# Recognition of GldH by a minibinder

The target is the gliding motility protein GldH from Sphingobacterium.

Target sequence: MKKSTFLIGCMTISLFVSCDSNTIMDENVNIYKNAWAHANKPTFDVHISDISKKYDVWLNVRHTSHYPYSNLFILVHQKGANTKLYTYKKELKLADSYGKWTGNTAGSLYTKRSLIHKDYSFPDTGLYHFTFEQNMRDNPLLEVTDIGLNITSK

Starting binder, a 64-residue minibinder: EELEISPPKNPELIKKVKKAKKEGSIEEAIEILEKNFKIKFPKDGPEEYLERRLKEFGFDDDDD

This is the structural model for those sequences.
Amino acid sequence: MKKSTFLIGCMTISLFVSCDSNTIMDENVNIYKNAWAHANKPTFDVHISDISKKYDVWLNVRHTSHYPYSNLFILVHQKGANTKLYTYKKELKLADSYGKWTGNTAGSLYTKRSLIHKDYSFPDTGLYHFTFEQNMRDNPLLEVTDIGLNITSK
Amino acid sequence: EELEISPPKNPELIKKVKKAKKEGSIEEAIEILEKNFKIKFPKDGPEEYLERRLKEFGFDDDDD
């Protein structure tokens, strides 16, 4: 019965090979009761150790099939060790022109990965804070289940 | 009846939105667009978003 040792070894090897993208951040937080209040501002901390690399920065949103709109506005607050707070607004397109959800399904939930920075260069090494704040007029915004940050070096 | 997210080709909708915006009723312009699409305008900067959406749809702010 070589099941557990072989499977563990294979999964470990696959995980290392699958990390060819050099993922340095991949975290998600749940939105309590699927009700995202304006005051609830998930914050993600990431350490950048190699500023010679380019990075892809992804904002991930998970929502139910009952999310009421085709779009979602998020304010991104980004602060590094030696930078001023940088705030920008992103509009996520959660459904296409036919009303079909564009995110990947997992059970009854849809995960939308949105590229917020492509080929991004961090100006300094150190700790960076990314804070996400929903910018819809709803308070709370219903049917959002999770918010996440993914950062992958190229 | 699915809402169309693509730029509309509806001159009467364009006229209604421009009239509402010109007369100082930005909320009426927003409500017309939200009613005709399954979109929601942002909390911050809704007027700037309205102007951008109108330009993207080919709805000039009377520049032409």

All structures and binding effects described here are computed predictions, and none has been measured.

## 1. E4→S

Against the starting design, the E4→S mutant ties on predicted affinity. Neither side chain at this position in the binder's N-terminal loop makes lasting contact with GldH, so the charge appears dispensable. The starting sequence remains the working design.

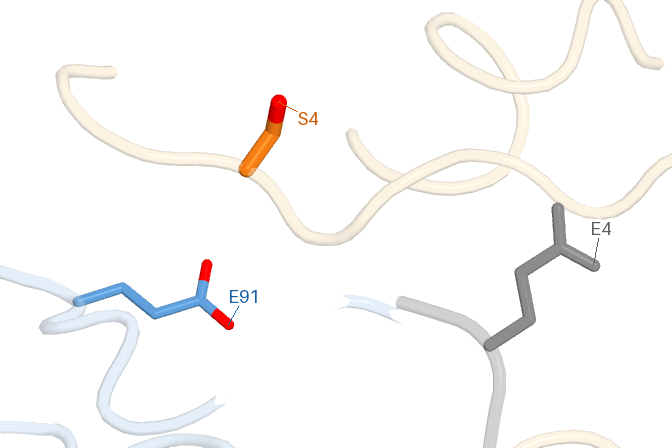
E4→S near target E91, with the old binder overlaid on the new pose, the old side chain gray, the new one orange and target residues blue. Dashes in these pictures mark polar contacts in a single prediction; the description keeps to bonds found in a majority of the models.

## 2. A29→L

The computed binding call for A29→L is a gain. Position 29, in the binder's second helix, stays clear of the target with either residue, but the pose shifts. Binder L3 now rests against target P68 and Y69, and binder E1 reaches S65. Binder K40 no longer sits near the like charge of target R137, while binder I39 leaves N71 and Y49 loses its hydrogen bond to E91.

The benefit is presumably indirect, perhaps through altered packing within the binder. This mutant becomes the working design.

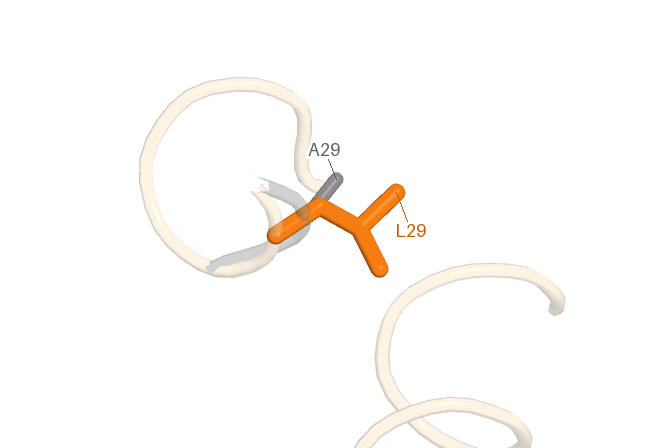
A29→L, with no target residue close enough to draw.

## 3. E27→V, P42→A and D44→F

Together, E27→V, P42→A and D44→F are predicted to disfavor binding strongly. Beforehand, E27 in the second helix forms a salt bridge with target R137. In the binder's central loop, P42 lies against target F73 and K89, and D44 hydrogen-bonds to K89 and N135. The mutant cannot be placed reliably on the target, so its contacts are unknown and no single mutation can be blamed. All three are dropped.

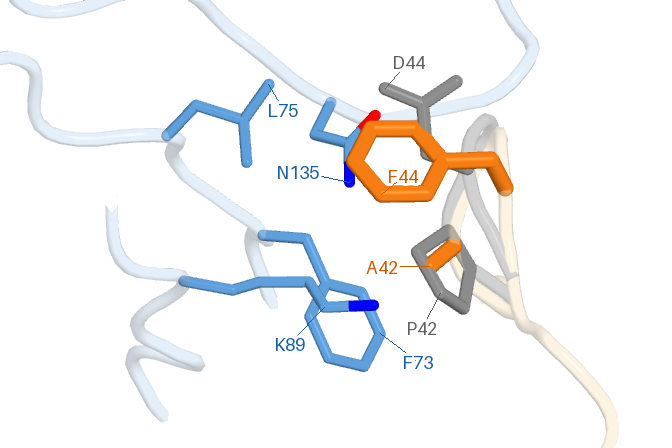
P42→A and D44→F with target F73, L75, K89 and N135.

## 4. P7→S, K40→Q and K43→L

With P7→S, K40→Q and K43→L, the binder likely ranks above the working design in predicted affinity. Loop position 7 lies off the interface throughout. In the central loop, Q40 keeps the lysine's contacts with target Y69, M136 and N71, and adds hydrogen bonds to Y69, D138 and the backbone of R137 and D138. L43 preserves the contact with target H38 and the backbone pairing with N135, and also leans against R137.

An amide can both donate and accept hydrogen bonds, and removing positive charges near an arginine may help, but the contributions cannot be separated. All three mutations enter the working design.

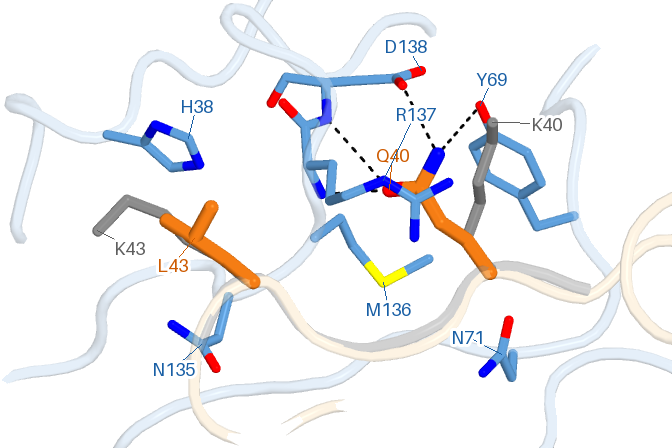
K40→Q and K43→L with target H38, Y69, N71 and N135 through D138.

## 5. E1→S

In a word, the prediction for E1→S is neutral. The binder's first residue gives up a backbone hydrogen bond to target W101 and only grazes G99 and K100. That bond seems to be worth little, and E1 is retained.

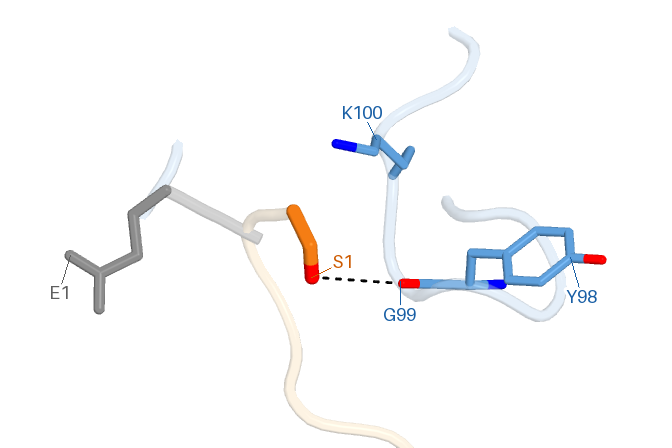
E1→S with target Y98, G99 and K100, the old binder overlaid on the new pose.

## 6. K38→Y

For the K38→Y mutant, the computed verdict is a severely impaired binder. Both residues at this central-loop position hydrogen-bond through the backbone to target S70. Binder L3 loses touch with target P68, but the contacts do not account for so large a decline. K38 stays.

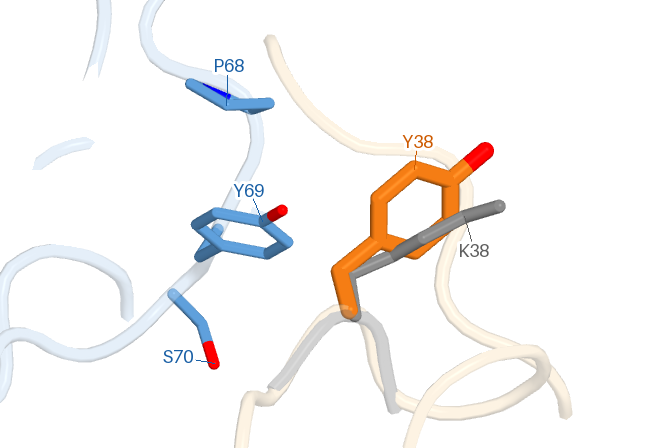
K38→Y with target P68, Y69 and S70.

## 7. E1→Q

Against the working design, E1→Q ties on predicted affinity. Glutamine keeps the terminal backbone hydrogen bond to target W101, suggesting that the negative charge is unnecessary. The mutation is not adopted.

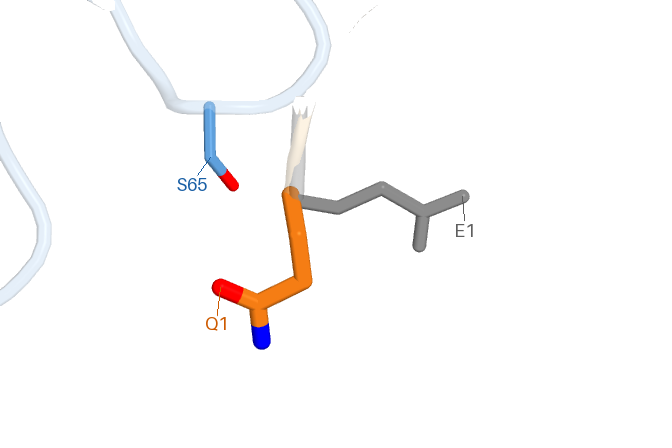
E1→Q beside target S65.

## 8. E2→N, E31→K and D61→S

The computed call for E2→N, E31→K and D61→S is no change in binding. N2 lies against target G99 and K100 just as E2 does. Position 31 in the second helix and position 61 in the tail stay off the interface, which may explain why their charges can change. The working design is unaltered.

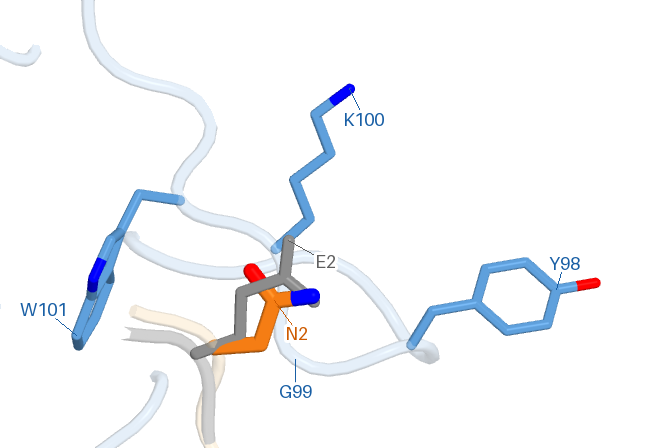
E2→N with target Y98, G99, K100 and W101.

## 9. E1→Q, E2→N and E4→K

Combining E1→Q, E2→N and E4→K has a neutral predicted influence on binding. Q1 keeps the bond to target W101, N2 stays against G99 and K100, and K4 finds no partner. The N-terminal loop evidently tolerates losing its acidic character. None of the mutations is kept.

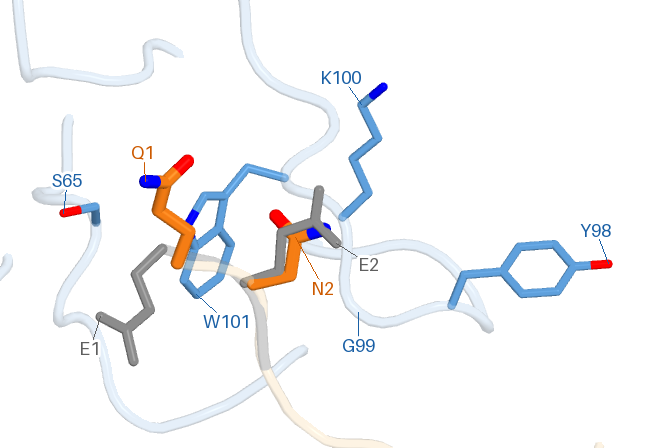
E1→Q and E2→N with target S65 and Y98 through W101.

## 10. L3→N

With L3→N, the binder is expected to rank below the working design. Leucine nestles among target P68, Y69, S70 and W101 and pairs its backbone with G99, whereas asparagine holds none of these contacts. Binder E1 and E2 also let go of W101 and K100, and Q40 loses its bond to the D138 backbone.

The ring-rich pocket probably needs a nonpolar occupant, which in turn anchors the N-terminal loop. L3 is retained.

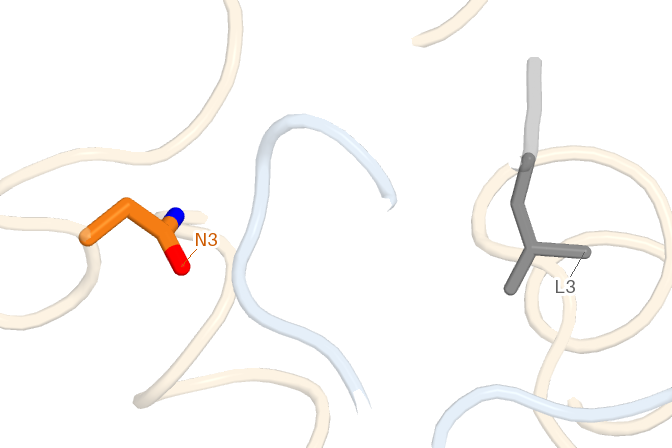
L3→N, with the old binder overlaid on the new pose and no target residue close enough to draw.

## 11. D44→M

The predicted effect of D44→M is best summed up as neutral. Methionine loses the aspartate's side-chain hydrogen bond to target N135, but still touches that residue and keeps the backbone-mediated bonds to K89 and N135. These seem to matter more than the carboxylate. D44 remains.

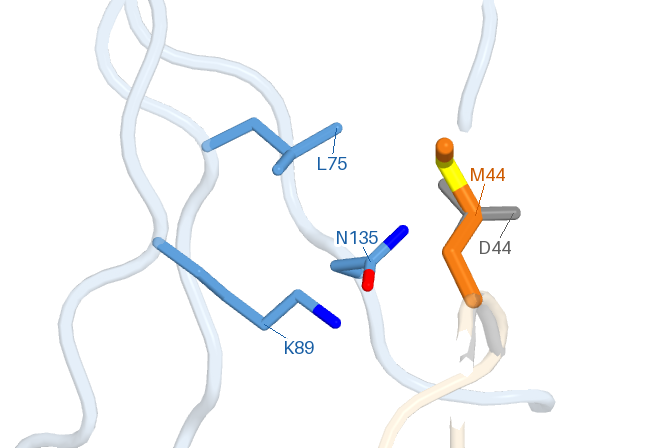
D44→M with target L75, K89 and N135.

## 12. L3→S, I39→T and L43→H

For the mutant carrying L3→S, I39→T and L43→H, the modelled verdict is a weaker binder. S3 leaves the pocket beside target W101, and binder E1, E2 and I5 lose contacts too. T39 stays against target N71 and adds hydrogen bonds to S70. H43 keeps H38 and N135 but loses R137, which gains contacts with binder E27 and E34.

The resemblance to L3→N makes position 3 a likely cause, although the other mutations are not tested alone. The set is discarded.

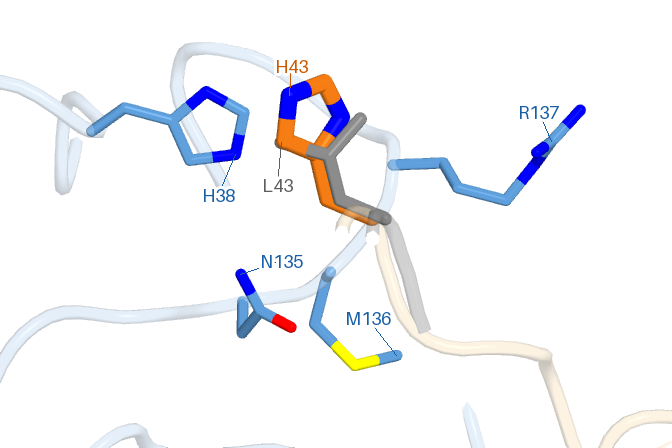
L43→H with target H38, N135, M136 and R137.

## 13. F37→Y

Against the working design, F37→Y loses on predicted affinity. F37, at the end of the second helix, shares a backbone hydrogen bond with target S70, while Y37 merely brushes that residue. The added hydroxyl may disturb how the helix end sits, though the contacts alone do not settle the cause. F37 is kept.

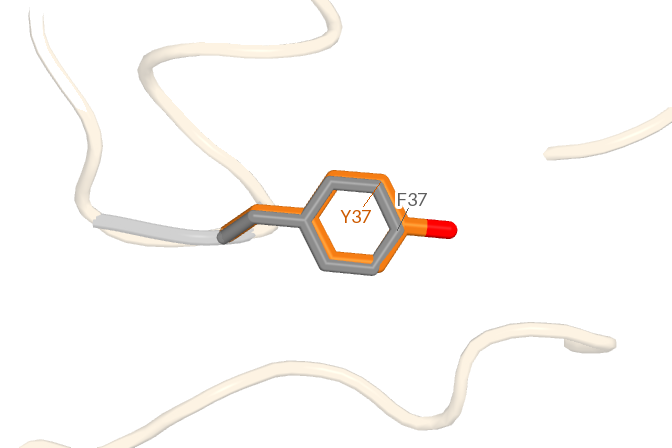
F37→Y, with no target residue close enough to draw.

## 14. E1→L, Q40→D and P42→W

The computed binding call for E1→L, Q40→D and P42→W is a large loss. L1 only skims target S65, W101 and Y110. D40 gains a salt bridge with R137, but forfeits the glutamine's hydrogen bonds to Y69, R137 and D138 and places a negative charge beside D138. W42 abandons target F73 and K89 for M136 and R137, and binder L43 loses H38.

Since position 1 has tolerated other residues, charge repulsion at 40 and bulk at 42 are the likelier causes, though neither is isolated. The working design stands.

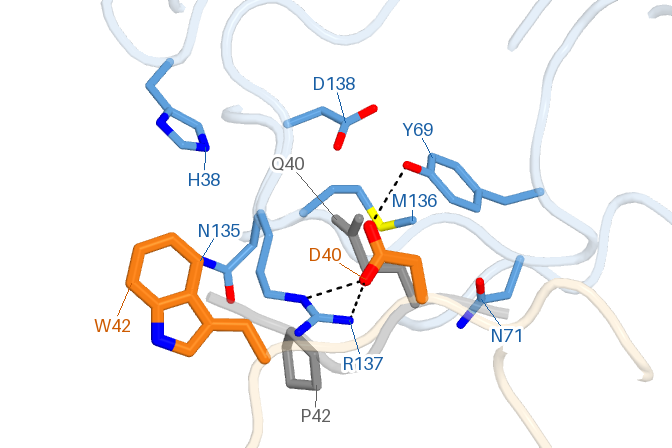
Q40→D and P42→W with target H38, Y69, N71 and N135 through D138.

## 15. F41→L

F41→L, in the central loop, is predicted to have a neutral influence on binding. The backbone hydrogen bond to target R137 gives way to glancing contact with F73 and R137. Binder E34 loses its salt bridge to R137, F37 its bond to S70 and I39 its contact with N71, while E34 and K38 meet target Y69. The interface appears to absorb this rearrangement, and F41 stays.

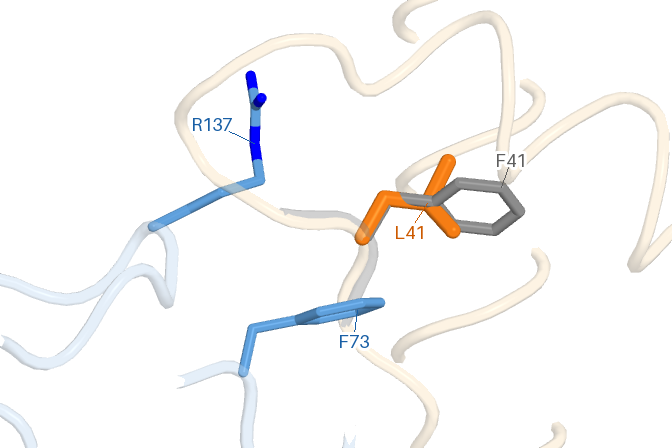
F41→L with target F73 and R137.

## 16. R53→I

With R53→I, the binder likely ranks alongside the working design in computed affinity. The mutation, in the third helix, removes a salt bridge to target E91, and binder E56 comes near that like charge. Exposed ion pairs often contribute little because water competes for both partners, which may apply here. R53 is retained.

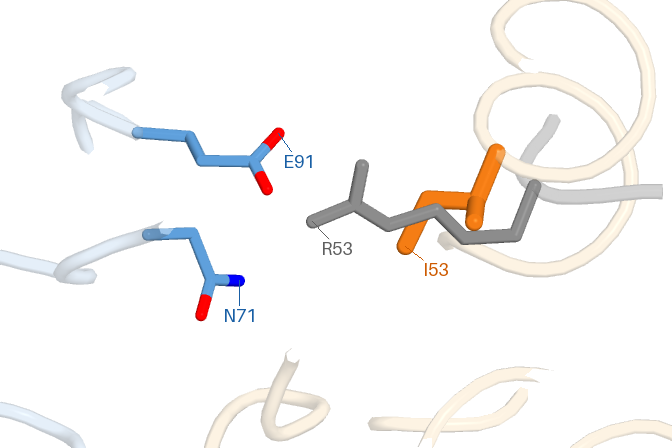
R53→I with target N71 and E91.

## 17. E1→D

A one-word prediction for E1→D is neutral. The shorter acid trades the backbone bond with target W101 for a hydrogen bond and contact with S65. The terminus seems to have several comparable resting places, and the mutation is not adopted.

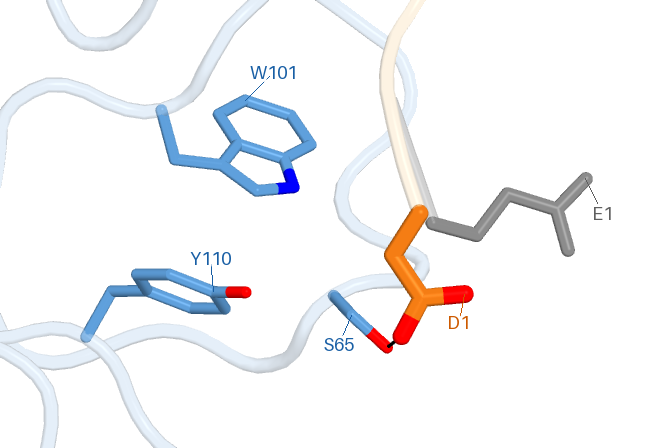
E1→D with target S65, W101 and Y110.

## 18. P42→S

For P42→S, the computed verdict is an impaired binder. Serine still touches target F73 and K89 and even adds a hydrogen bond to K89. However, binder L43 loses H38, and D44 loses its backbone bond and packing with N135. Proline's rigid ring probably holds these neighbors in position, a reading consistent with the earlier mutants containing A42 and W42. P42 stays.

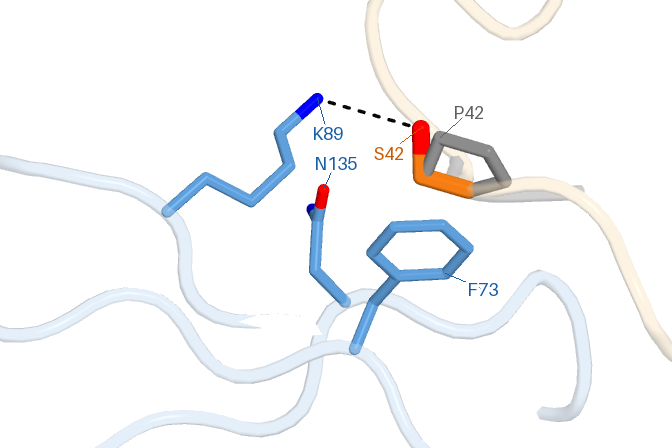
P42→S with target F73, K89 and N135.

## 19. K38→N

Against the working design, K38→N loses on predicted affinity. The backbone bonds from this position to target S70 persist, but neighboring binder F37 loses its own. F41→L sheds that same bond without penalty, so, as with K38→Y, the contacts leave the preference for lysine unexplained. K38 is retained.

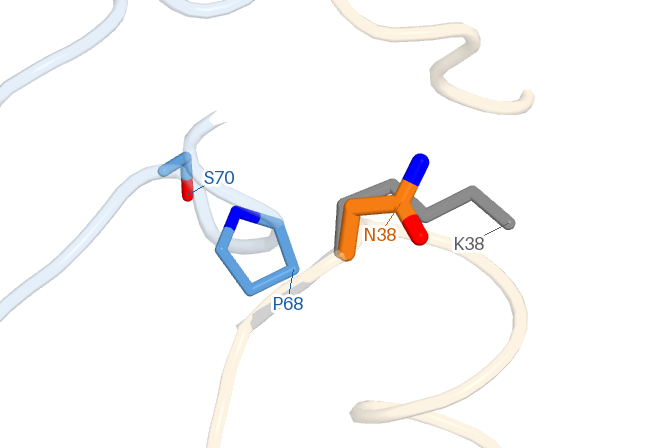
K38→N with target P68 and S70.

## The resulting design

The best design overall is mutant 4, which carries P7→S, A29→L, K40→Q and K43→L. Its predicted binding is far better than that of the starting design, and its interface is modelled with confidence.

Final sequence: EELEISSPKNPELIKKVKKAKKEGSIEELIEILEKNFKIQFPLDGPEEYLERRLKEFGFDDDDD

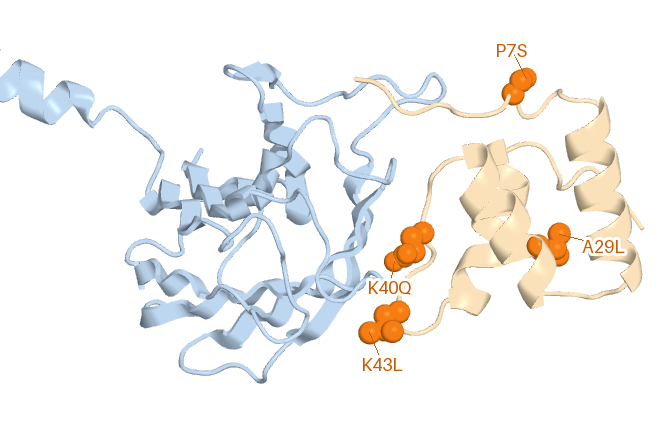
The final complex, with the target pale blue, the binder pale orange and side chains that differ from the start as orange spheres.

## What GldH asks of a binder

The predictions favor two anchors. One is a nonpolar side chain at binder position 3, where leucine fills the pocket formed by target P68, Y69, S70 and W101. The other is binder segment 37 to 44, which makes backbone-mediated hydrogen bonds with target S70, N71, K89, N135 and R137.

Within that segment, the predictions favor F37, K38 and a rigid P42 against target F73 and K89. They also favor a neutral amide at 40 and leucine at 43, although these are supported only as a set with S7. Away from the interface, leucine at 29 is preferred to alanine.

Binder positions 1, 2, 4, 41, 44 and 53 accept some substitution. The changes to avoid are small polar residues at 3, tyrosine at 37, tyrosine or asparagine at 38, replacement of P42 and, less certainly, an acid at 40 beside target D138. In these predictions, a new hydrogen bond or salt bridge does not make up for unseating either anchor.